How does a binder grip a surface that mixes acid with grease? The site here, on an exoribonuclease phosphorolytic domain-containing protein, sets aspartates and glutamates among leucines, with a helix lying beside an exposed strand. A partner has to cover hydrocarbon without stranding charged groups away from water.

The target sequence is: MYNFPDYNITAAISLGIKHGDLLLDLNYAEDSTVDVDFNIVMNENMEFIEIQGTAEGDTFKKSQLVELLDLAEKGILDVINIQKKVLNL

The binder is a nanobody, which starts as: QVQLVESGGGLVQPGGSLRLSCAASGSFRYVGPMGWYRQAPGEQRESVASMISDTYTEYADSVKGRFTISRDNAKNTVALQMNSLKPEDTAVYYCHARLLPGNVLRSYWGQGTQVTVSS

A model of the two together, with the target as the first chain:
């Protein structure tokens, strides 16, 4: 039995919801004040590996989740494309 | 500076068709939802059609089956094909988009284009 090495390129992105506004790239200090904190991991085929979200004070609607996942896909695709350029792939 | 520019409005007879178009330009990383609102004199602005994502589209009940929204992600444009137009469709139509110029997704509006349906 052997392990299959993972050759798929992956990226993670942080998103948040603050007073109904969607925020990208929560590595800023301001992200400690978001109502909902999301971390999303996808591979280069735009398949989800991990969706992790924590609501702290407010709920959110399905339409907000759809918008958030769409934004995450765009952000992750850009990160993956940068990674490919750095690695000459 | 972000700008939305509408085109395609005009005067048309009942039963006719118009196609509205809107392009987003300026400095932004991503385009979120794009859609159309309308406002008739003395009325509140109402949502007509919105693409939340490429696979999640909403229409007002009054336009279902007559209007079709579409977008071109490469050009950051959204279009509204309006068929079987009625006098009650007369309004100023506004393009709406949520765009990410920094790290917060914000709403932006066009200046509006007049659609008039009269015999």
């Amino acid at each position: 039995m052997y392990n299959f090495p993972d050759y798929n390129i992956t990226a993670a992105i942080s998103l948040g919801i603050k007073h109904g506004d969607l925020l990208l790239d929560l590595n800023y200090a301001e992200d400690s004040t978001v109502d909902v904190d999301f971390n999303i991991v996808m591979n280069e085929n735009m398949e989800f590996i991990e969706i992790q979200g924590t609501a702290e004070g407010d709920t959110f609607k399905k339409s907000q989740l759809v918008e958030l996942l769409d934004l995450a896909e765009k952000g992750i695709l850009d990160v993956i494309n940068i990674q490919k350029k750095v690695l000459n792939l | 500076q972000v700008q939305l520019v509408e085109s395609g409005g005009g005067l048309v007879q009942p039963g006719g068709s118009l196609r509205l178009s809107c392009a987003a330009s300026g400095s932004f990383r991503y385009v979120g939802p794009m859609g159309w609102y309308r406002q008739a004199p003395g009325e509140q602005r109402e949502s007509v059609a919105s693409m939340i994502s490429d696979t999640y589209t909403e229409y007002a009940d009054s336009v279902k089956g007559r209007f079709t929204i579409s977008r071109d992600n490469a050009k950051n444009t959204v279009a509204l094909q309006m068929n079987s137009l009625k006098p009650e469709d007369t309004a100023v139509y506004y393009c709406h988009a949520r765009l990410l110029p920094g790290n917060v997704l914000r709403s932006y509006w066009g200046q509006g284009t007049q659609v008039t349906v009269s015999s």

Numbering runs sequentially along each chain, with no antibody scheme applied. All structures are computed, and every effect comes from comparing predicted interfaces, not from measurement.

At the outset, the binder's CDR1 and CDR2 lie along the target helix that includes S63 to K74, while CDR3 pairs its backbone with the target strand D21 to L24. Each candidate is made from the best design so far, the incumbent, and judged against it.

We begin in CDR3 with L105R. The leucine shares a backbone hydrogen bond with target L22 and rests against L22 and E67. Under L105R, the interface is predicted to become stronger, making this the incumbent. Arginine keeps those contacts, reaches target L71 and forms a salt bridge with E67. Its long carbon chain and charged tip probably suit this mixed patch, although binder R29 loses its salt bridge to target D25.

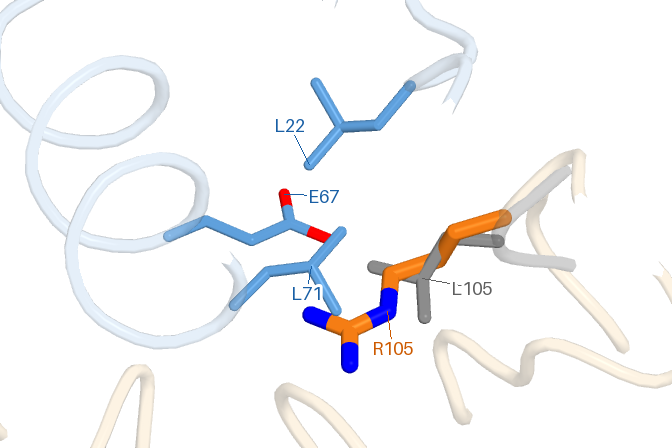
L105R beside target L22, E67 and L71, with the old side chain gray, the new one orange and target residues blue. In every panel, a dashed line is a polar contact in that particular model; the text goes by what most predictions agree on, which may be fewer bonds.

P33A replaces a CDR1 proline that leans on target E67. Applied to this binder, it yields a far looser binder in the prediction. No reliable pose emerges, so there are no new contacts to read. Proline's rigidity may matter in this particular background.

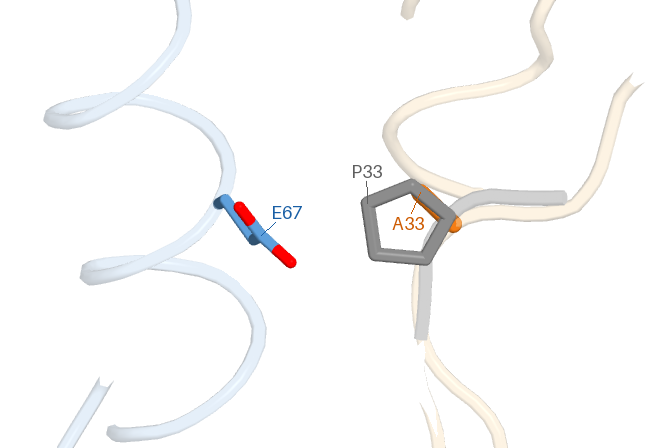
The P33A mutation with target E67.

R29Y, also in CDR1, exchanges an arginine that now only grazes target D78. For this variant, the predicted strength of binding shrinks sharply. Again the model cannot place the binder with confidence, and losing so marginal a contact does little to explain why.

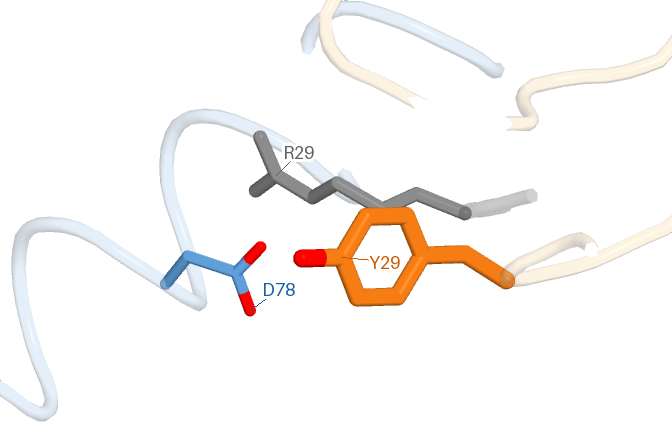
The R29Y mutation with target D78.

In CDR2, S53H alters a serine that sits against target D70. Modelled with the target, the variant is seemingly a much weaker binder. Its pose is uncertain; perhaps a ring is hard to fit so close to the helix.

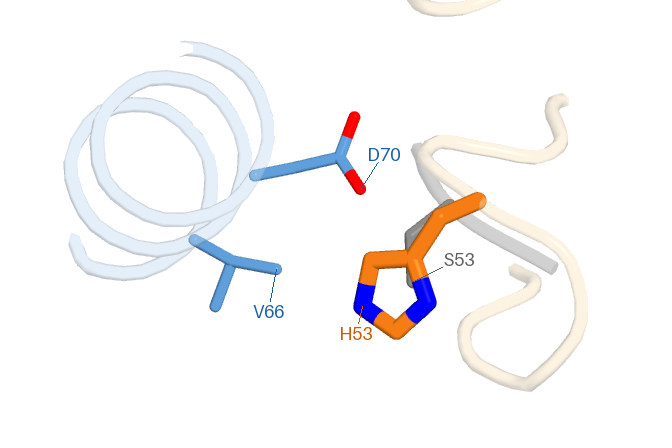
S53H near target V66 and D70.

R29Y/P33A/R105L combines both CDR1 mutations with a return to leucine in CDR3. The outgoing R29 skims target D78, P33 touches E67, and R105 contacts L22, E67 and L71. Under these mutations, the modelled interface becomes stronger, and all three pass into the incumbent. Y29 spreads over target L24, L71, K74 and D78, hydrogen bonding to D78, while binder Y30 gives up that bond and settles against D70. The backbone of A33 bonds to target E67, and L105 retains the pairing with L22. Each CDR1 mutation fared badly alone beside R105, so effects here evidently do not add, and no single mutation can take the credit.

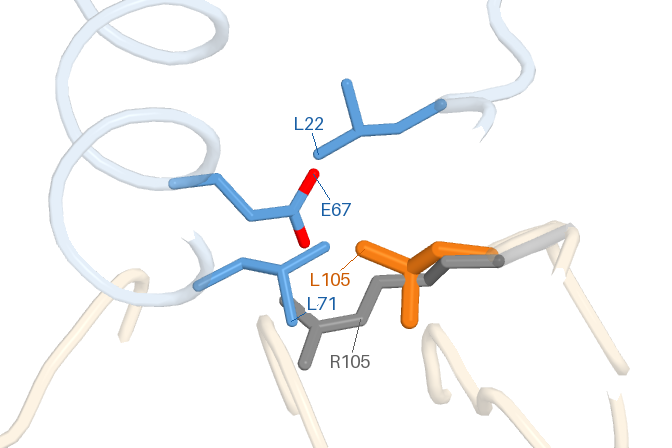
R105L, one of this candidate's mutations, with target L22, E67 and L71.

S53W/E58H/S107Q changes three peripheral residues: S53 brushes target V66 and D70, E58 in CDR2 brushes S63, and S107 in CDR3 brushes D21. The combination is predicted to yield a looser binder. W53 lies against target D70 and hydrogen bonds to it, but H58 and Q107 find no lasting partner. Binder R98 loses a bond to the backbone of target G20, and binder R106 leaves D21. These losses may outweigh the gains, though blame cannot be apportioned.

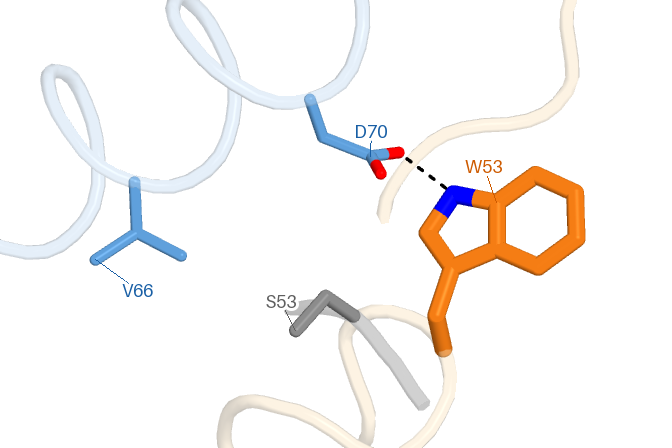
S53W, from the triple mutant, with target V66 and D70.

L100Q changes a CDR3 leucine that rests on target L71. For this variant, computed binding strength falls steeply. Glutamine makes only glancing contact with target L24 and L71, and binder Y29 comes away from L24, L71 and K74. A polar amide is probably a poor cover for these leucines.

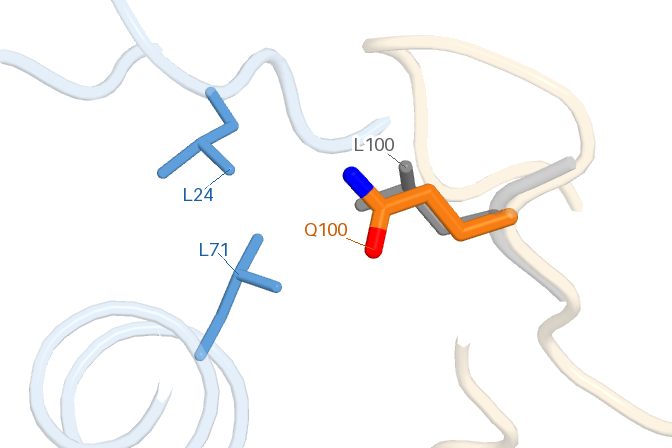
L100Q with target L24 and L71.

L100I puts an isomer in place of that same leucine on target L71. In the modelled complex, it is seemingly a weaker binder. Isoleucine still meets L71, but binder Y29 loses target L71 and D78. Branching nearer the backbone may disturb the shared packing, which suggests that shape matters along with hydrophobicity.

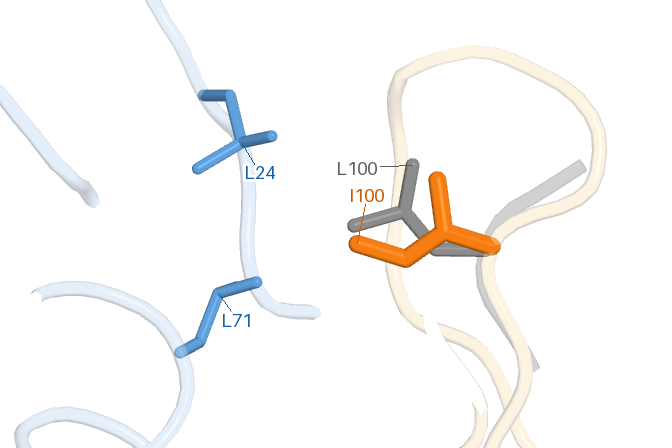
L100I with target L24 and L71.

L105Y returns to the leucine against target L22 and E67. Under this mutation, the predicted interface becomes weaker. Tyrosine preserves the backbone pairing, reaches target L71 and hydrogen bonds to E67, yet binder Y29 loses L24, L71 and K74. The rigid ring may make its gains at CDR1's expense.

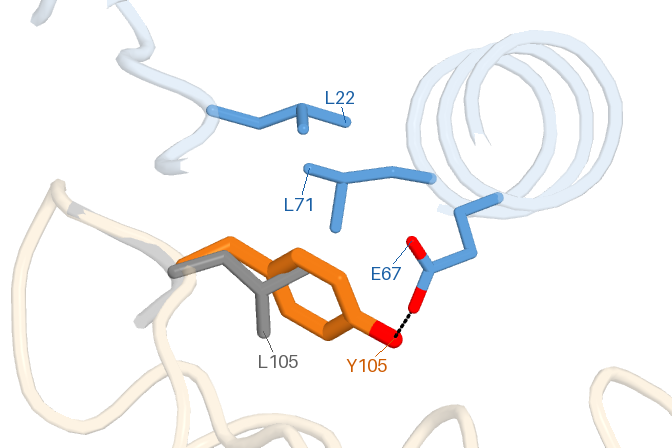
L105Y among target L22, E67 and L71.

E58D/V104I/L105H involves E58, at the fringe of target S63; V104, lying over D21 and L23; and L105, on L22 and E67. Together they are expected to yield a looser binder. D58 has no stable partner, I104 keeps the valine's contacts, and H105 adds a hydrogen bond to target E67. Meanwhile, in CDR2, I52 loses target S63 and Y56 loses K62. That loosening may be the cost, but its source is not isolated.

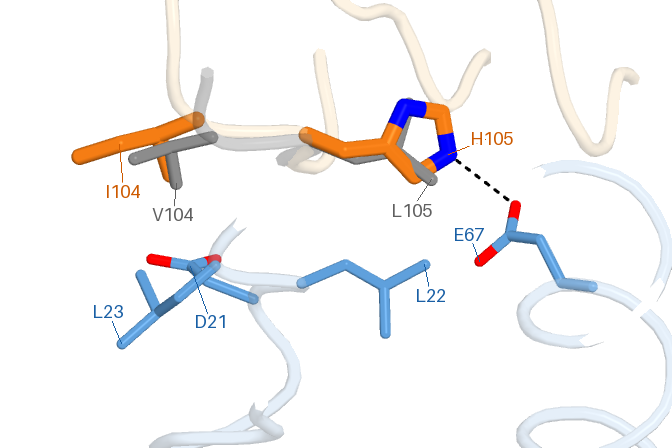
L105H and V104I with target D21, L22, L23 and E67.

T57I changes a CDR2 threonine with no consistent target contact. For this variant, predicted binding strength persists, and the incumbent stays. Isoleucine is equally uninvolved, which probably explains the tolerance, although binder Y29 slips off target L71.

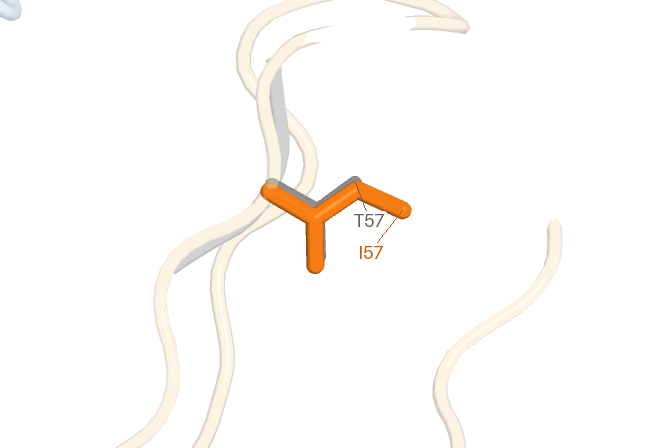
T57I, with no target residue near enough to draw.

L105V shortens the side chain that meets target L22 and E67. Modelled in complex, it is seemingly no different as a binder, and is not adopted. Valine keeps both packing and backbone bonding with L22 but lets go of E67. Binder Y30 gains a bond to the backbone of target E67, and I52 reaches D70, perhaps compensating.

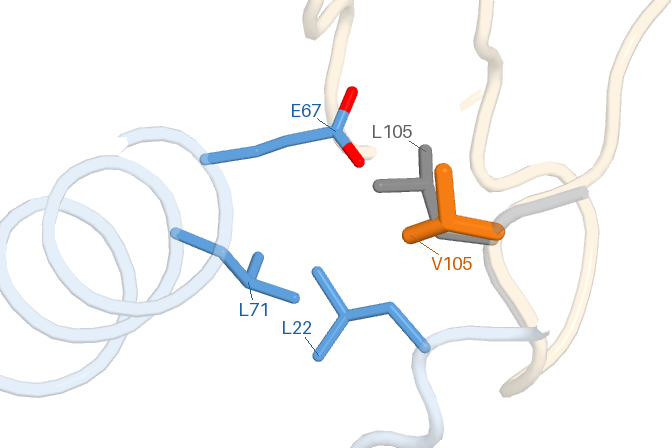
L105V with target L22, E67 and L71.

Y29E/Y30W/L105F alters both CDR1 tyrosines along with L105. Y29 covers target L24, L71, K74 and D78; Y30 contacts D70, L71 and K74, hydrogen bonding to D70; L105 meets L22 and E67. Under this set, the interface is predicted to become far weaker. E29 scarcely reaches target K74, W30 keeps L71 and K74 but loses D70, and F105 trades E67 for L71. Binder A33, I52 and R98 also lose contacts with target E67. Bringing an acid to an acidic surface and enlarging two side chains could each contribute.

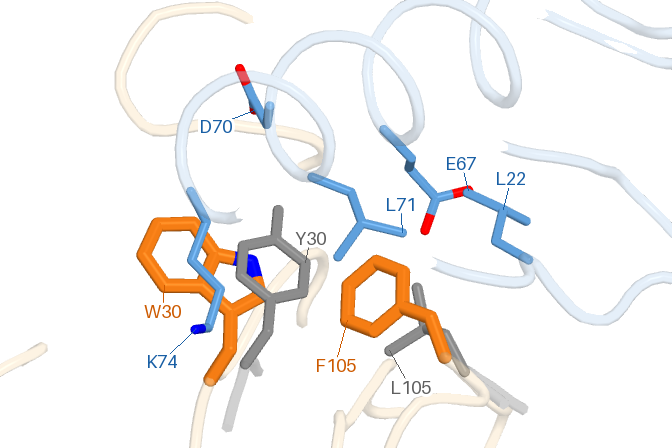
Y30W and L105F with target L22, E67, D70, L71 and K74.

L100W puts the largest side chain where leucine touches target L71. It yields a far looser binder in the model, with no trustworthy pose. The indole is plausibly too big. Taken with glutamine and isoleucine, it suggests a space fitted closely to leucine.

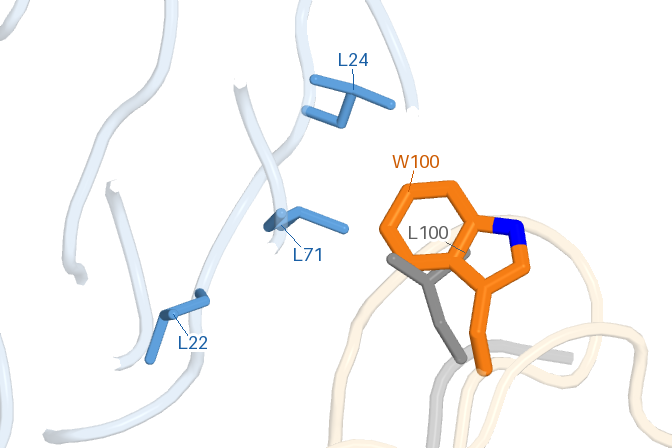
L100W with target L22, L24 and L71.

G102R replaces a CDR3 glycine that has no regular contact with the target. For this variant, the predicted strength of binding grows, and it becomes the incumbent. R102 makes no persistent contact either. Instead, binder R98 gains a salt bridge to target D21 and L105 reaches L71, while Y29 loses L24, L71 and its hydrogen bond to D78. The effect appears indirect: perhaps a less flexible loop, or added positive charge near an acidic surface.

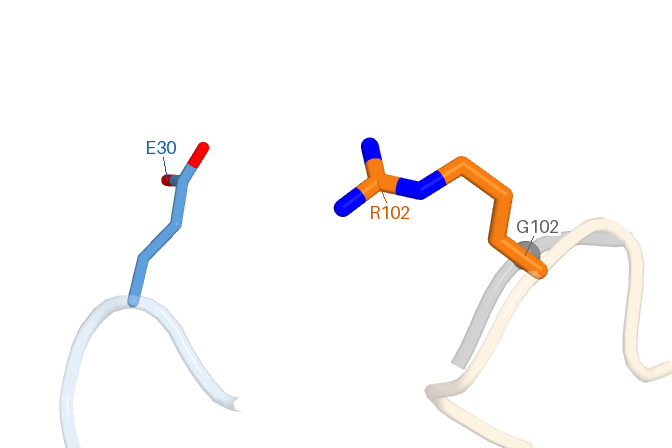
G102R with target E30.

I52D/S53I/R98F touches CDR2 and CDR3. I52 lies along target S63, V66 and E67, and S53 is just within reach of V66 and D70. R98 forms salt bridges with target D21 and E67 and bonds to the backbone of G20. The modelled variant is seemingly a much weaker binder, and has no dependable pose. Removing a cation between two acids while introducing an aspartate near one of them is a likely cause, but these mutations are not tested separately.

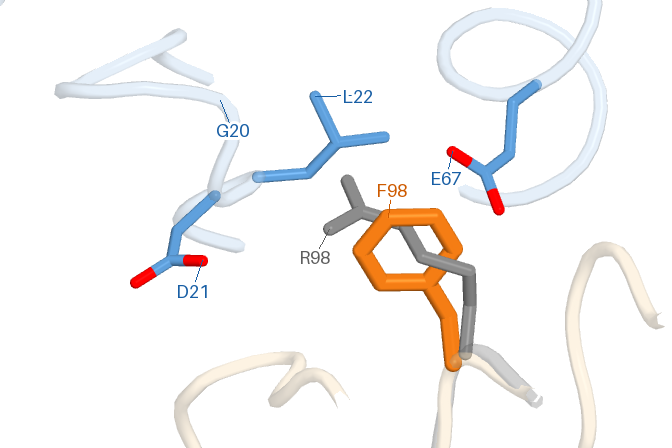
R98F with target G20, D21, L22 and E67, the variant laid onto the earlier design's pose.

V31L lengthens a CDR1 valine that holds no steady contact in the incumbent. Under V31L, the computed interface becomes far weaker. Leucine does not engage the target either. Binder A33 loses its bond to target E67, R98 its bridge to D21, and L105 its contact with L71, though Y29 gains on D78 and L100 on L24. The valine may support the loops' shape; the contacts alone do not explain so large a drop.

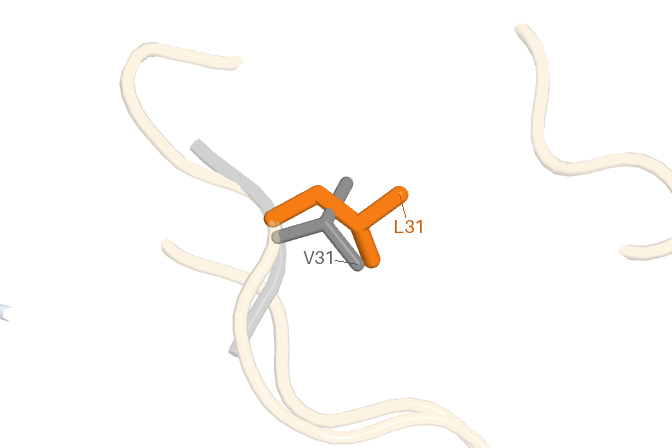
V31L, with no target residue close enough to show.

P101V replaces a CDR3 proline that likewise has no lasting target partner. It is predicted to yield a tighter binder, and takes over as incumbent. V101 itself stays out of contact, but binder L100 settles onto target L71, and N103 hydrogen bonds to E30 and the backbone of L24. Binder A33 loses its bond to target E67. Releasing proline's constraint may let the neighbors sit better.

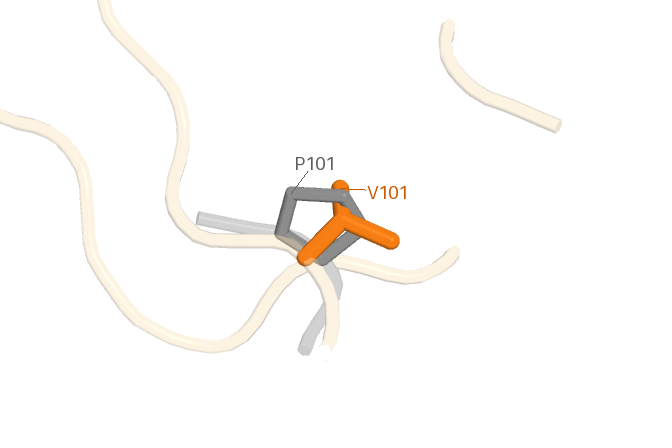
P101V, with no target residue within drawing range.

I52Y enlarges the CDR2 residue that now rests on target V66. For this variant, predicted binding strength holds about level, so the incumbent stands. Tyrosine contacts target S63 and E67 instead, and binder A33 gains contact with E67. This looks like an even exchange of one patch of helix for another.

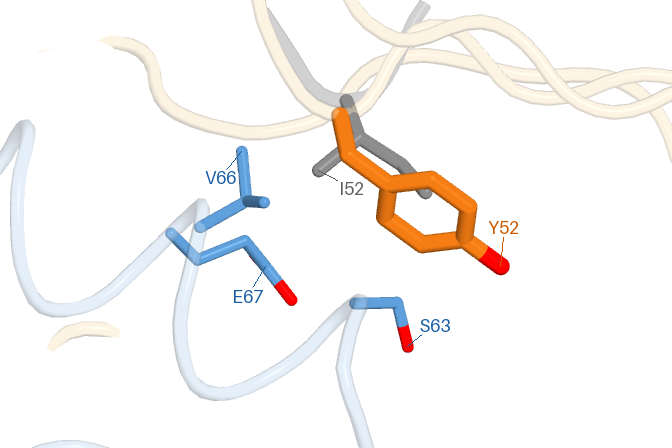
I52Y with target S63, V66 and E67.

The best design overall is therefore R29Y/P33A/P101V/G102R. It is predicted to bind far better than the start, with a confidently modelled interface.

Its sequence is: QVQLVESGGGLVQPGGSLRLSCAASGSFYYVGAMGWYRQAPGEQRESVASMISDTYTEYADSVKGRFTISRDNAKNTVALQMNSLKPEDTAVYYCHARLLVRNVLRSYWGQGTQVTVSS

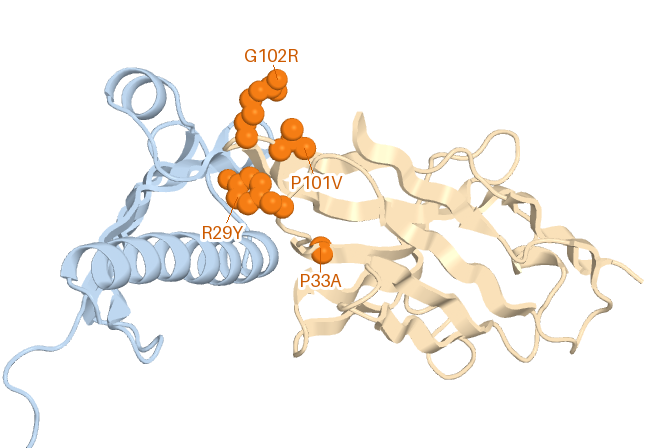
The final complex, with the target pale blue, the binder pale orange and side chains that differ from the start as orange spheres.

What does this target want? The predictions favor a CDR3 that pairs with its strand, binder N103 to target L24 and L105 to L22, with N103 also bonding to target E30 and V104 lying against D21. They favor cations for its acids: binder R98 bridges target D21 and E67, and R106 adds to the hold on D21. Along the helix they favor nonpolar cover, with binder Y30 on target L71 and K74, L100 and L105 on L71, and I52 and Y56 on V66.

Binder position 100 prefers leucine to every replacement tried. Position 105 is more permissive: valine matches leucine and arginine helps in the starting background, but no candidate with a ring there keeps up. Position 52 accepts tyrosine as well as isoleucine. The predictions discourage enlarging V31 or S53, and disfavor the combinations that introduce acids at 29 or 52 or remove R98.

Finally, none of the four retained mutations is a principal contact in the final model. The predictions favor valine at 101 and arginine at 102, apparently for how they position their neighbors, and favor Y29 and A33 only when tried together beside L105. Here a loop residue has to be judged in the company of those around it.